Student: The target is a PTS EIIA type-2 domain-containing protein from Pseudomonadota: MSAIAELMSTEDIFLDLEVPSKSRLLQEIARHMEAAHGLPRASVFQSLSLRERLGSTALGAGVAIPHARIGEFHRVRGVYARLRRAISFAAPDGLPVSDVLVLLVPQQVSAAHFEILAEAARMFADRRFRQRLSRCEAAREVRQAFADWPGERPGN

The starting nanobody, numbered sequentially along its chain, is: QVQLVETGGGLVQPGGSLRLSCTASGFIFMIYSMNWVRQAPGKGLEWLSGIRAFDYETYYADSVKGRFTISRDNAKNTLYLQMNSLQPDDTAVYFCAKHKRPGSLGVGPSSGYLYWGQGTQVTVSS

Structure prediction before any mutation:
Amino acid sequence: MSAIAELMSTEDIFLDLEVPSKSRLLQEIARHMEAAHGLPRASVFQSLSLRERLGSTALGAGVAIPHARIGEFHRVRGVYARLRRAISFAAPDGLPVSDVLVLLVPQQVSAAHFEILAEAARMFADRRFRQRLSRCEAAREVRQAFADWPGERPGN
Amino acid sequence: QVQLVETGGGLVQPGGSLRLSCTASGFIFMIYSMNWVRQAPGKGLEWLSGIRAFDYETYYADSVKGRFTISRDNAKNTLYLQMNSLQPDDTAVYFCAKHKRPGSLGVGPSSGYLYWGQGTQVTVSS
């Protein structure tokens, strides 16, 4: 059972989000975090942007997991976005990205925080999980898909 | 299956430089801390440098600090070691190594938790 579902509410889930670029995606995430959770928009955008400059957070297969440390946080928070049109993300397989899970972690990082990031990456590497997400039509279904994921499989 | 392939070794004069590469496959590169280790003739393994998953913080053994630089390029699934000011004592087989557990904060010597490649030979000699 995945703990990722506990990191977001239905308001943190976007289906068919339209953005023209990675920068605009990160701006929309930052605006949302301010509006829904009171986090300073500028801090969220800058932290995510700085992390992306170290190297792309795209996994391949149309997936990216943008992440950053944010000093205003005491726990991990997530935002899932399925993009209406895939955008360039400098992915290792050269494919554009349409599935995005943004993870914001506390500034003082622990092993538990990195385990959450690693679990998220393993979930999205699972083709069955990605296929289920593509069929979701409501935020509640997306949260349920995260909750239903059976965990790491051998050889994944 | 996990594969790590080191390249870039060779013969170099004292004071020279080499850049090692390690190409990874069979696992999600981004989520693992990566390390360089070496084995000099007749000696055990020596940990040299590590770079954490996710935030890319870097760590170095005292013997190489200031001379070696570790880096990674997740888009290419590749780990690098830039080695400057090489000395004859740097002669060894160099291995890249993957921590067994994803999301580990720790880099450094933990031979029970690392997978290794076949290595690349570096020889520093006049």

All structures and binding effects here are computed, not measured.

Is the binder predicted to attach better after mutations E57D and S104Y?

Tutor: No, it is predicted to attach less well. In the binder's CDR2, Glu57 forms a salt bridge with target Arg69, which the shorter Asp57 loses, probably for lack of reach. In CDR3, Tyr104 rests against target Phe114, which Ser104 only grazes, but that apparently does not compensate. The starting design remains the parent sequence.

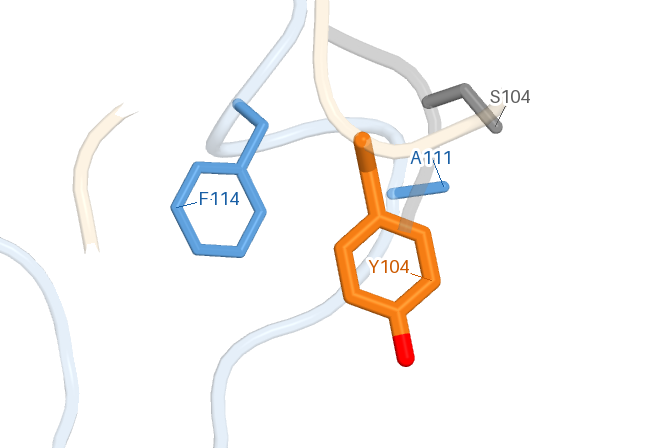
S104Y beside target Ala111 and Phe114, with the old side chain gray, the new one orange and target residues blue. The close-ups each come from a single predicted structure, whose polar contacts are dashed; the discussion ignores those that don't recur across predictions.

Student: Is the candidate with F54S and Y56L better, worse or the same as the parent sequence?

Tutor: Far worse, by prediction. Binder Phe54 nestles among target His67, Phe114, Leu117 and Ala118, while binder Tyr56 lies against target Arg51 and Leu54 and hydrogen-bonds to that arginine. The candidate cannot be placed reliably, so its contacts are unknown. Removing both rings plausibly strips away much of the buried surface.

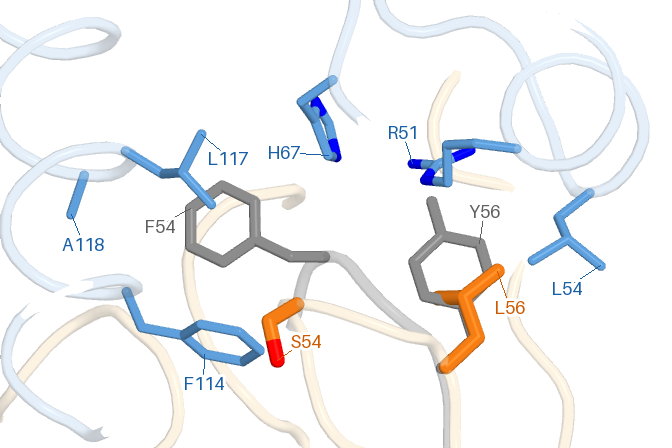
F54S and Y56L laid onto the parent's pose, with target Arg51, Leu54, His67 and Phe114.

Student: Is D55E with G103A an upgrade?

Tutor: No, a predicted downgrade. Binder Glu55 keeps the aspartate's salt bridge to target Arg69 and its contact with target Phe114, a ring that binder Ala103 meets more fully than glycine does. However, binder Glu57 loses its own bridge to Arg69, and binder Arg52 no longer sits near that like charge. The longer acid may unsettle this charged cluster.

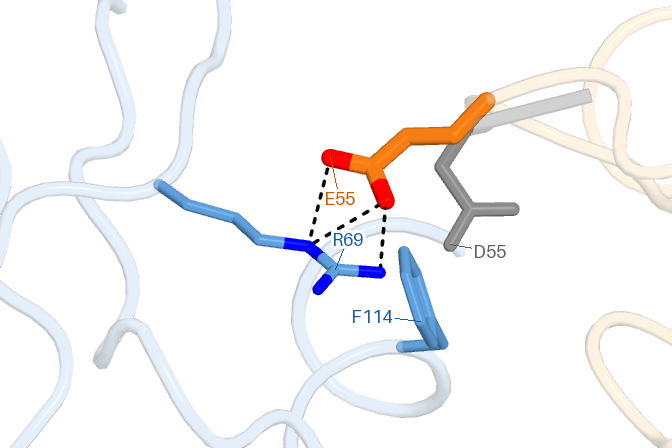
D55E with target Arg69 and Phe114.

Student: How do you rate Y56D with P102E: helps, hurts or neutral?

Tutor: It hurts predicted binding. Binder Glu102 retains proline's contact with target Ala118 and adds a salt bridge to target Arg122. Binder Asp56, though, gives up the tyrosine's hold on target Arg51 and Leu54. That patch seems to need a surface to lie against more than an opposite charge.

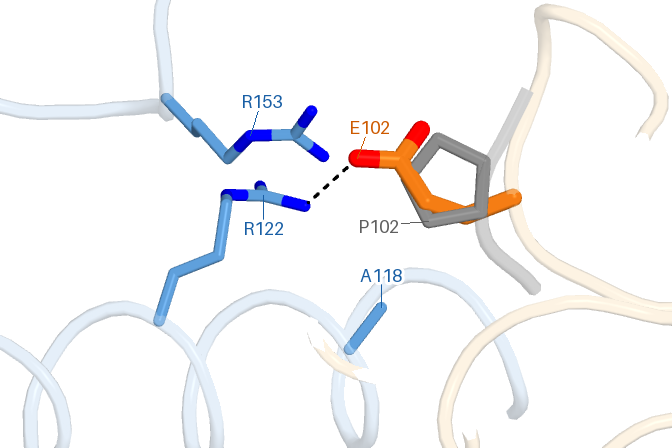
P102E with target Ala118, Arg122 and Arg153.

Student: I28D with R52Y would impair recognition of the target. True?

Tutor: True, recognition is expected to suffer badly. In the parent sequence, Ile28 of CDR1 leans on target Ala121 and Arg122, and binder Arg52 lies near target Arg69. No dependable binding arrangement emerges for the candidate. Separating like charges sounds attractive, but aspartate may spoil the nonpolar contact, or tyrosine may fit poorly.

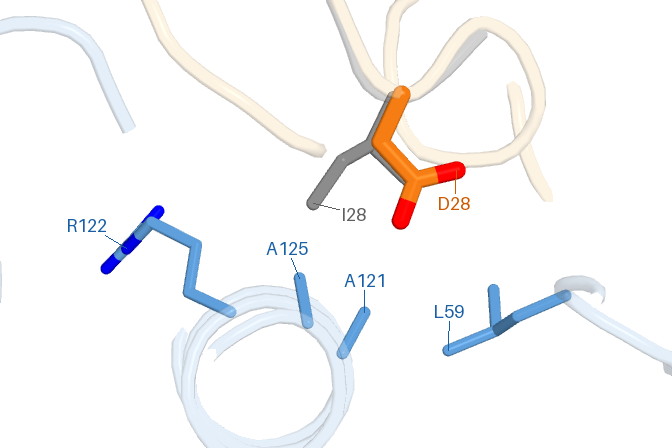
I28D laid onto the parent's pose, near target Ala121 and Arg122.

Student: What is your verdict on S33N with Y56F: a help, a hindrance or neither?

Tutor: A help to modelled binding. Binder Phe56 lacks tyrosine's hydroxyl and loses the hydrogen bond to target Arg51, yet still lies against target Arg51 and Leu54, suggesting that the ring is what matters. Binder position 33 has no lasting target contact as serine or asparagine. Neither mutation can be credited alone, and both enter the parent sequence.

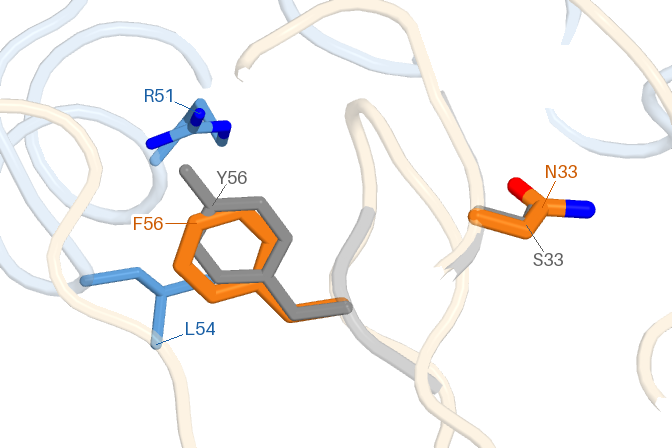
Y56F and S33N, with target Arg51 and Leu54.

Student: After T58L and P102S, does the binder attach better than before?

Tutor: Yes, it is predicted to attach better. Binder Ser102 trades proline's contact with target Ala118 for a hydrogen bond to target Arg122, so a small polar group may suit this spot on the helix. Binder residue 58 stays off the target either way, though it could contribute indirectly. Both mutations are carried forward.

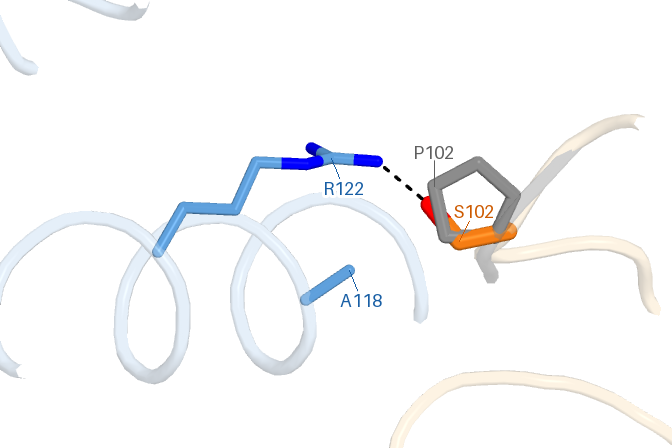
P102S with target Ala118 and Arg122.

Student: Is the candidate with I31V and R52T better, worse or the same?

Tutor: Much worse in predicted binding. Binder Val31 keeps isoleucine's contact with target Ala118 and adds target Leu117. Binder Arg52 lies against target Phe114 in this parent sequence, whereas Thr52 has no stable contact. Binder Phe54 also shifts from target Ala118 toward target Ala68 and Val105. The long arginine may support the local packing despite its charge.

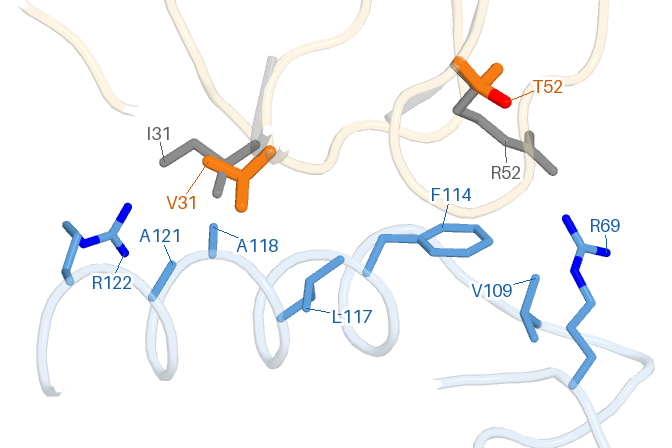
I31V and R52T with target Arg69, Phe114, Leu117 and Ala118.

Student: Is E57D with G103M an upgrade?

Tutor: No, it is computed to be a downgrade. Binder Met103 settles against target Phe114, which glycine only skims, but binder Asp57 merely brushes target Arg69 in place of glutamate's salt bridge. This echoes the first candidate: extra contact with Phe114 does not seem to make up for shortening the acid.

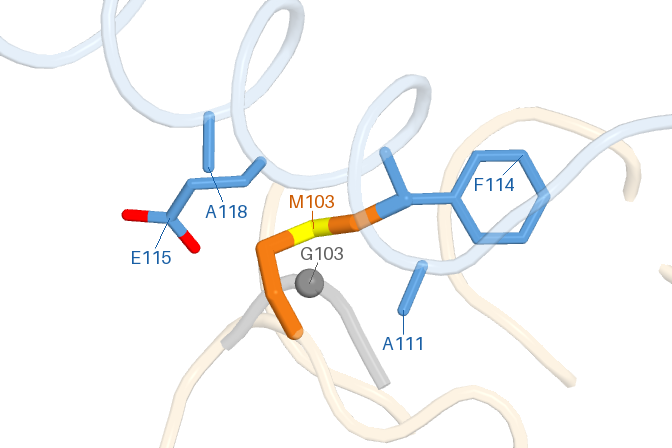
G103M with target Ala111, Phe114, Glu115 and Ala118.

Student: Rate L105I with S111F: helps, hurts or neutral?

Tutor: Neutral for predicted binding. Binder Ile105 covers target Ser110, Ala111 and Phe114 as leucine does, and also reaches target Val109, so the two similar side chains look interchangeable. Binder position 111 does not engage the target as serine or phenylalanine. The parent sequence is unchanged.

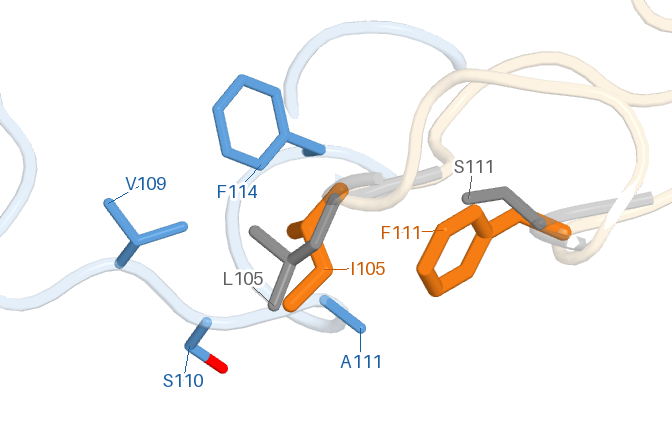
L105I and S111F with target Val109, Ser110, Ala111 and Phe114.

Student: F56Y with S102E would impair recognition. True?

Tutor: True, predicted recognition is impaired. Binder Tyr56 touches target Arg51 and Leu54 as phenylalanine does, without recovering its earlier hydrogen bond. Binder Glu102 replaces serine's hydrogen bond to target Arg122 with a salt bridge and adds contact with target Ala118. These contacts look reasonable and do not explain the decline.

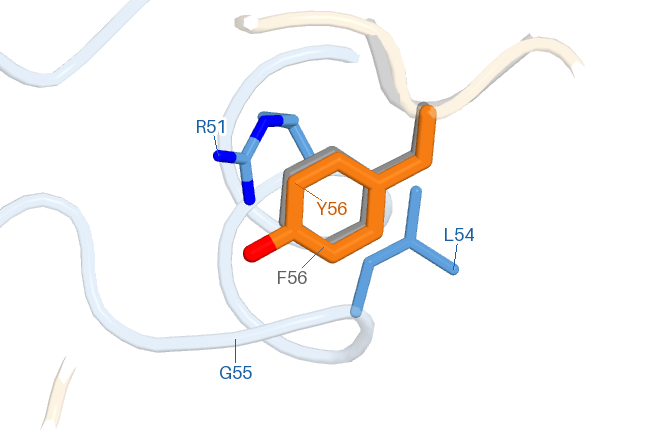
F56Y with target Arg51, Leu54 and Gly55.

Student: Your verdict on F56I with L105F: a help, a hindrance or neither?

Tutor: A hindrance, as modelled. Binder Ile56 still meets target Arg51 and Leu54, but binder Phe105 leaves leucine's patch on target Ser110, Ala111 and Phe114 and only grazes target Glu115. Some contacts form elsewhere, while binder Ile28 loses target Arg122 and binder Phe54 loses target Ala118. The ring at 105 may be too bulky for the original fit.

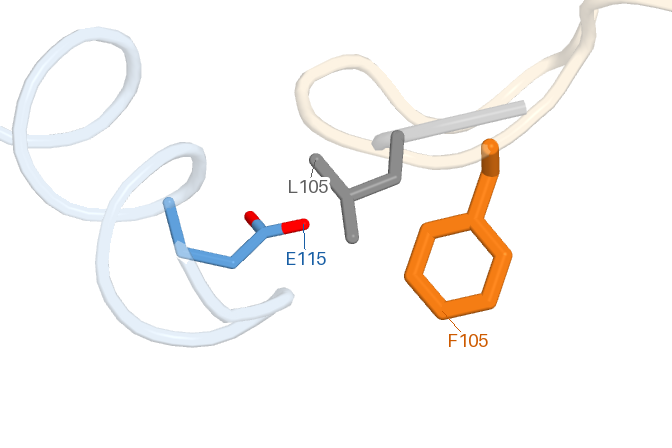
L105F near target Glu115, with the old binder laid onto the new pose.

Student: Does the binder attach better after I31K and S102Y?

Tutor: No, it is expected to attach far less well. In the parent sequence, binder Ile31 sits on target Ala118 and binder Ser102 hydrogen-bonds to target Arg122. The candidate has no trustworthy placement to compare. Lysine would bring positive charge to a nonpolar spot near that arginine, and tyrosine could add crowding.

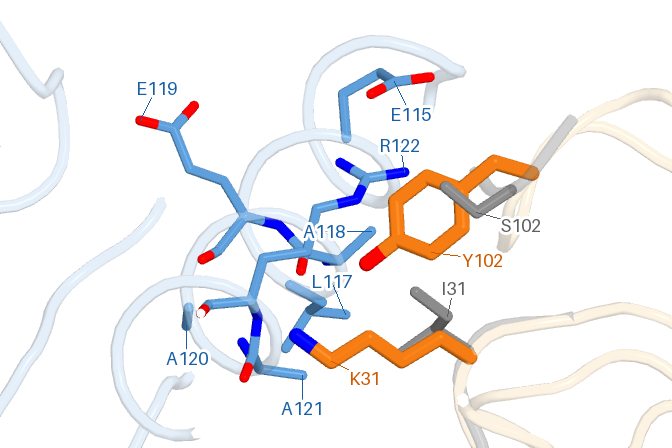
S102Y and I31K laid onto the parent's pose, with target Ala118, Ala121 and Arg122.

Student: Is I28V with F54V better, worse or the same as the parent sequence?

Tutor: Far worse, the predictions say. Binder Ile28 normally touches target Arg122. Binder Phe54 fills the space among target His67, Phe114, Leu117 and Ala118, with backbone hydrogen bonds to target Arg51 and His67. With the valines, the binding geometry is uncertain. As with F54S, a smaller side chain probably leaves that space unfilled, although neither candidate isolates the effect.

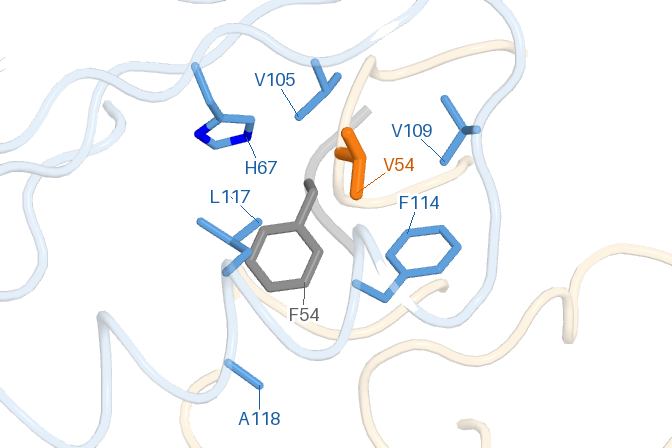
F54V with target His67, Phe114, Leu117 and Ala118.

Student: Is I28N with S102I an upgrade?

Tutor: No, a large predicted downgrade. Binder Asn28 loses isoleucine's contact with target Arg122 and scarcely reaches target Ala121. Binder Ile102 rests on target Ala118 but cannot make serine's hydrogen bond to Arg122. Both mutations thus release the same arginine, which may explain the drop despite a new contact between binder Ala75 and target Pro92.

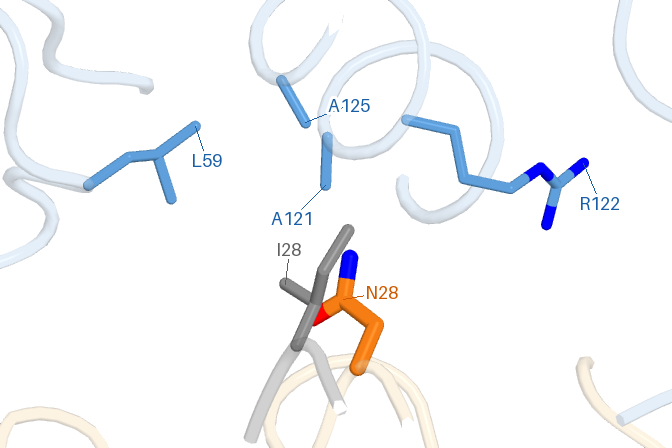
I28N with target Leu59, Ala121, Arg122 and Ala125.

Student: Does F54W with S102Y help, hurt or make no difference?

Tutor: It hurts computed binding. Binder Trp54 preserves the backbone hydrogen bonds and most of phenylalanine's packing, exchanging target Ala118 for target Val105. Binder Tyr102 lies against target Ala118 and Arg122 without serine's hydrogen bond. Either that loss or the larger ring at 54 could be responsible.

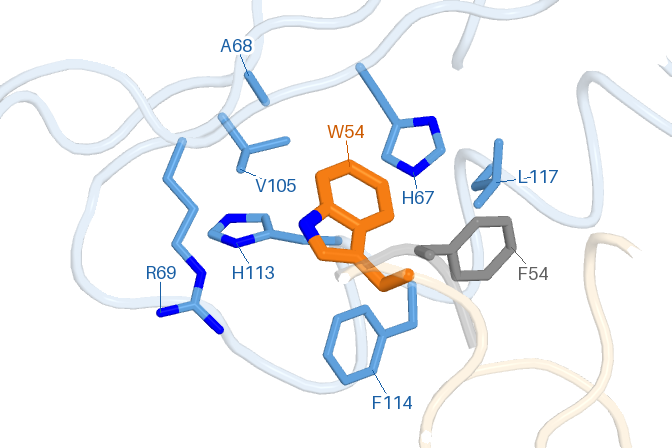
F54W with target His67, Val105, Phe114 and Leu117.

Student: H99D with R101K would impair recognition. True?

Tutor: Not true; recognition is predicted to improve. Neither of these CDR3 positions holds a steady contact with the target, before or after, although binder Asp55 gains packing against target Phe114. A change in loop shape or overall charge might contribute, but direct contacts offer little explanation. Both mutations join the parent sequence.

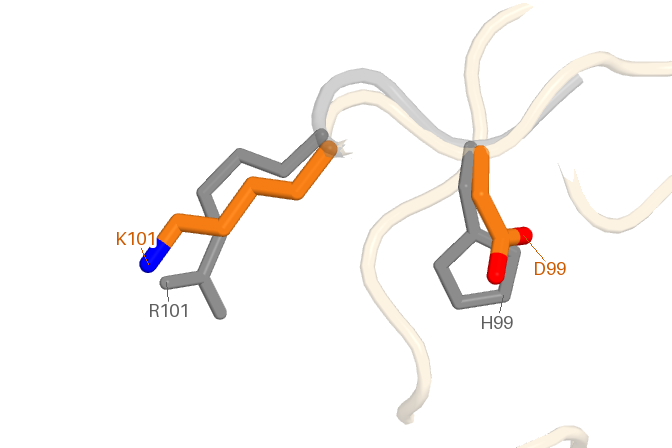
R101K and H99D, with no target residue close enough to be drawn.

Student: And I31R with A53S: a help, a hindrance or neither?

Tutor: A major hindrance to predicted binding. In the parent sequence, binder Ile31 nestles against target Ala118 and Arg122, while binder Ala53 just brushes target Phe114. The candidate finds no convincing position on the target. As with lysine, a long positive side chain at 31 may clash with Arg122, though the serine could share the blame.

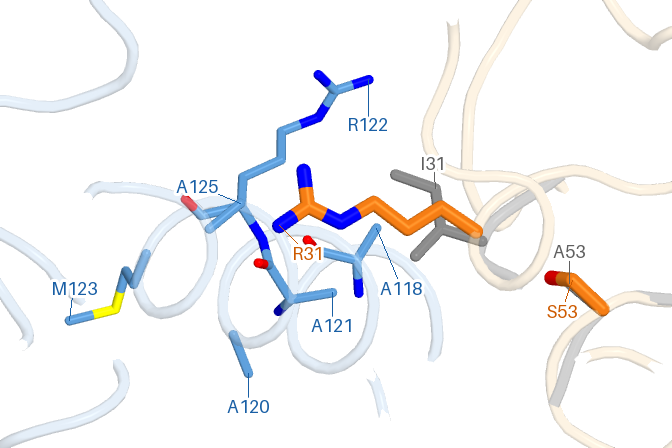
I31R and A53S laid onto the parent's pose, with target Ala118, Ala121 and Arg122.

Student: Which design comes out best overall?

Tutor: The one carrying S33N, Y56F, T58L, H99D, R101K and P102S, which is predicted to bind far better than the start, with a confidently modelled interface: QVQLVETGGGLVQPGGSLRLSCTASGFIFMIYNMNWVRQAPGKGLEWLSGIRAFDFELYYADSVKGRFTISRDNAKNTLYLQMNSLQPDDTAVYFCAKDKKSGSLGVGPSSGYLYWGQGTQVTVSS

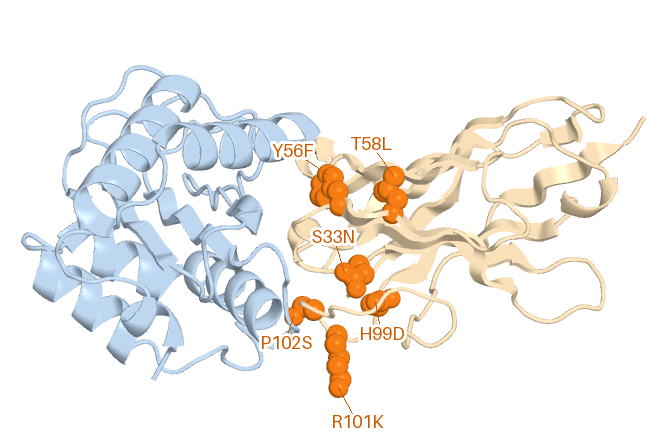
The whole final complex, with the target pale blue, the binder pale orange and side chains that differ from the start as orange spheres.

Student: What does this target want from a binder?

Tutor: Because the mutations come in pairs, single-position preferences are inferences. The predictions favor a hydrophobic core, with binder Phe54 against target His67, Phe114, Leu117 and Ala118, and binder Phe56 on target Arg51 and Leu54. Around it, binder Ile28 and Ile31 lie along the target helix bearing Arg122, binder Met30 covers target Leu59, and leucine or isoleucine at binder position 105 covers target Ala111 and Phe114.

For the polar contacts, they favor binder Ser102 hydrogen-bonding to target Arg122 and binder Asp55 pairing with target Arg69. Binder Arg52 and Glu57 also seem worth keeping, although the Glu57 bridge is not among the final contacts.

They argue against shrinking binder positions 54 or 57, putting positive charge at 31 or polar side chains at 28, removing the ring at 56, adding a ring at 105, and placing bulky residues at 102, even where these bring a new contact.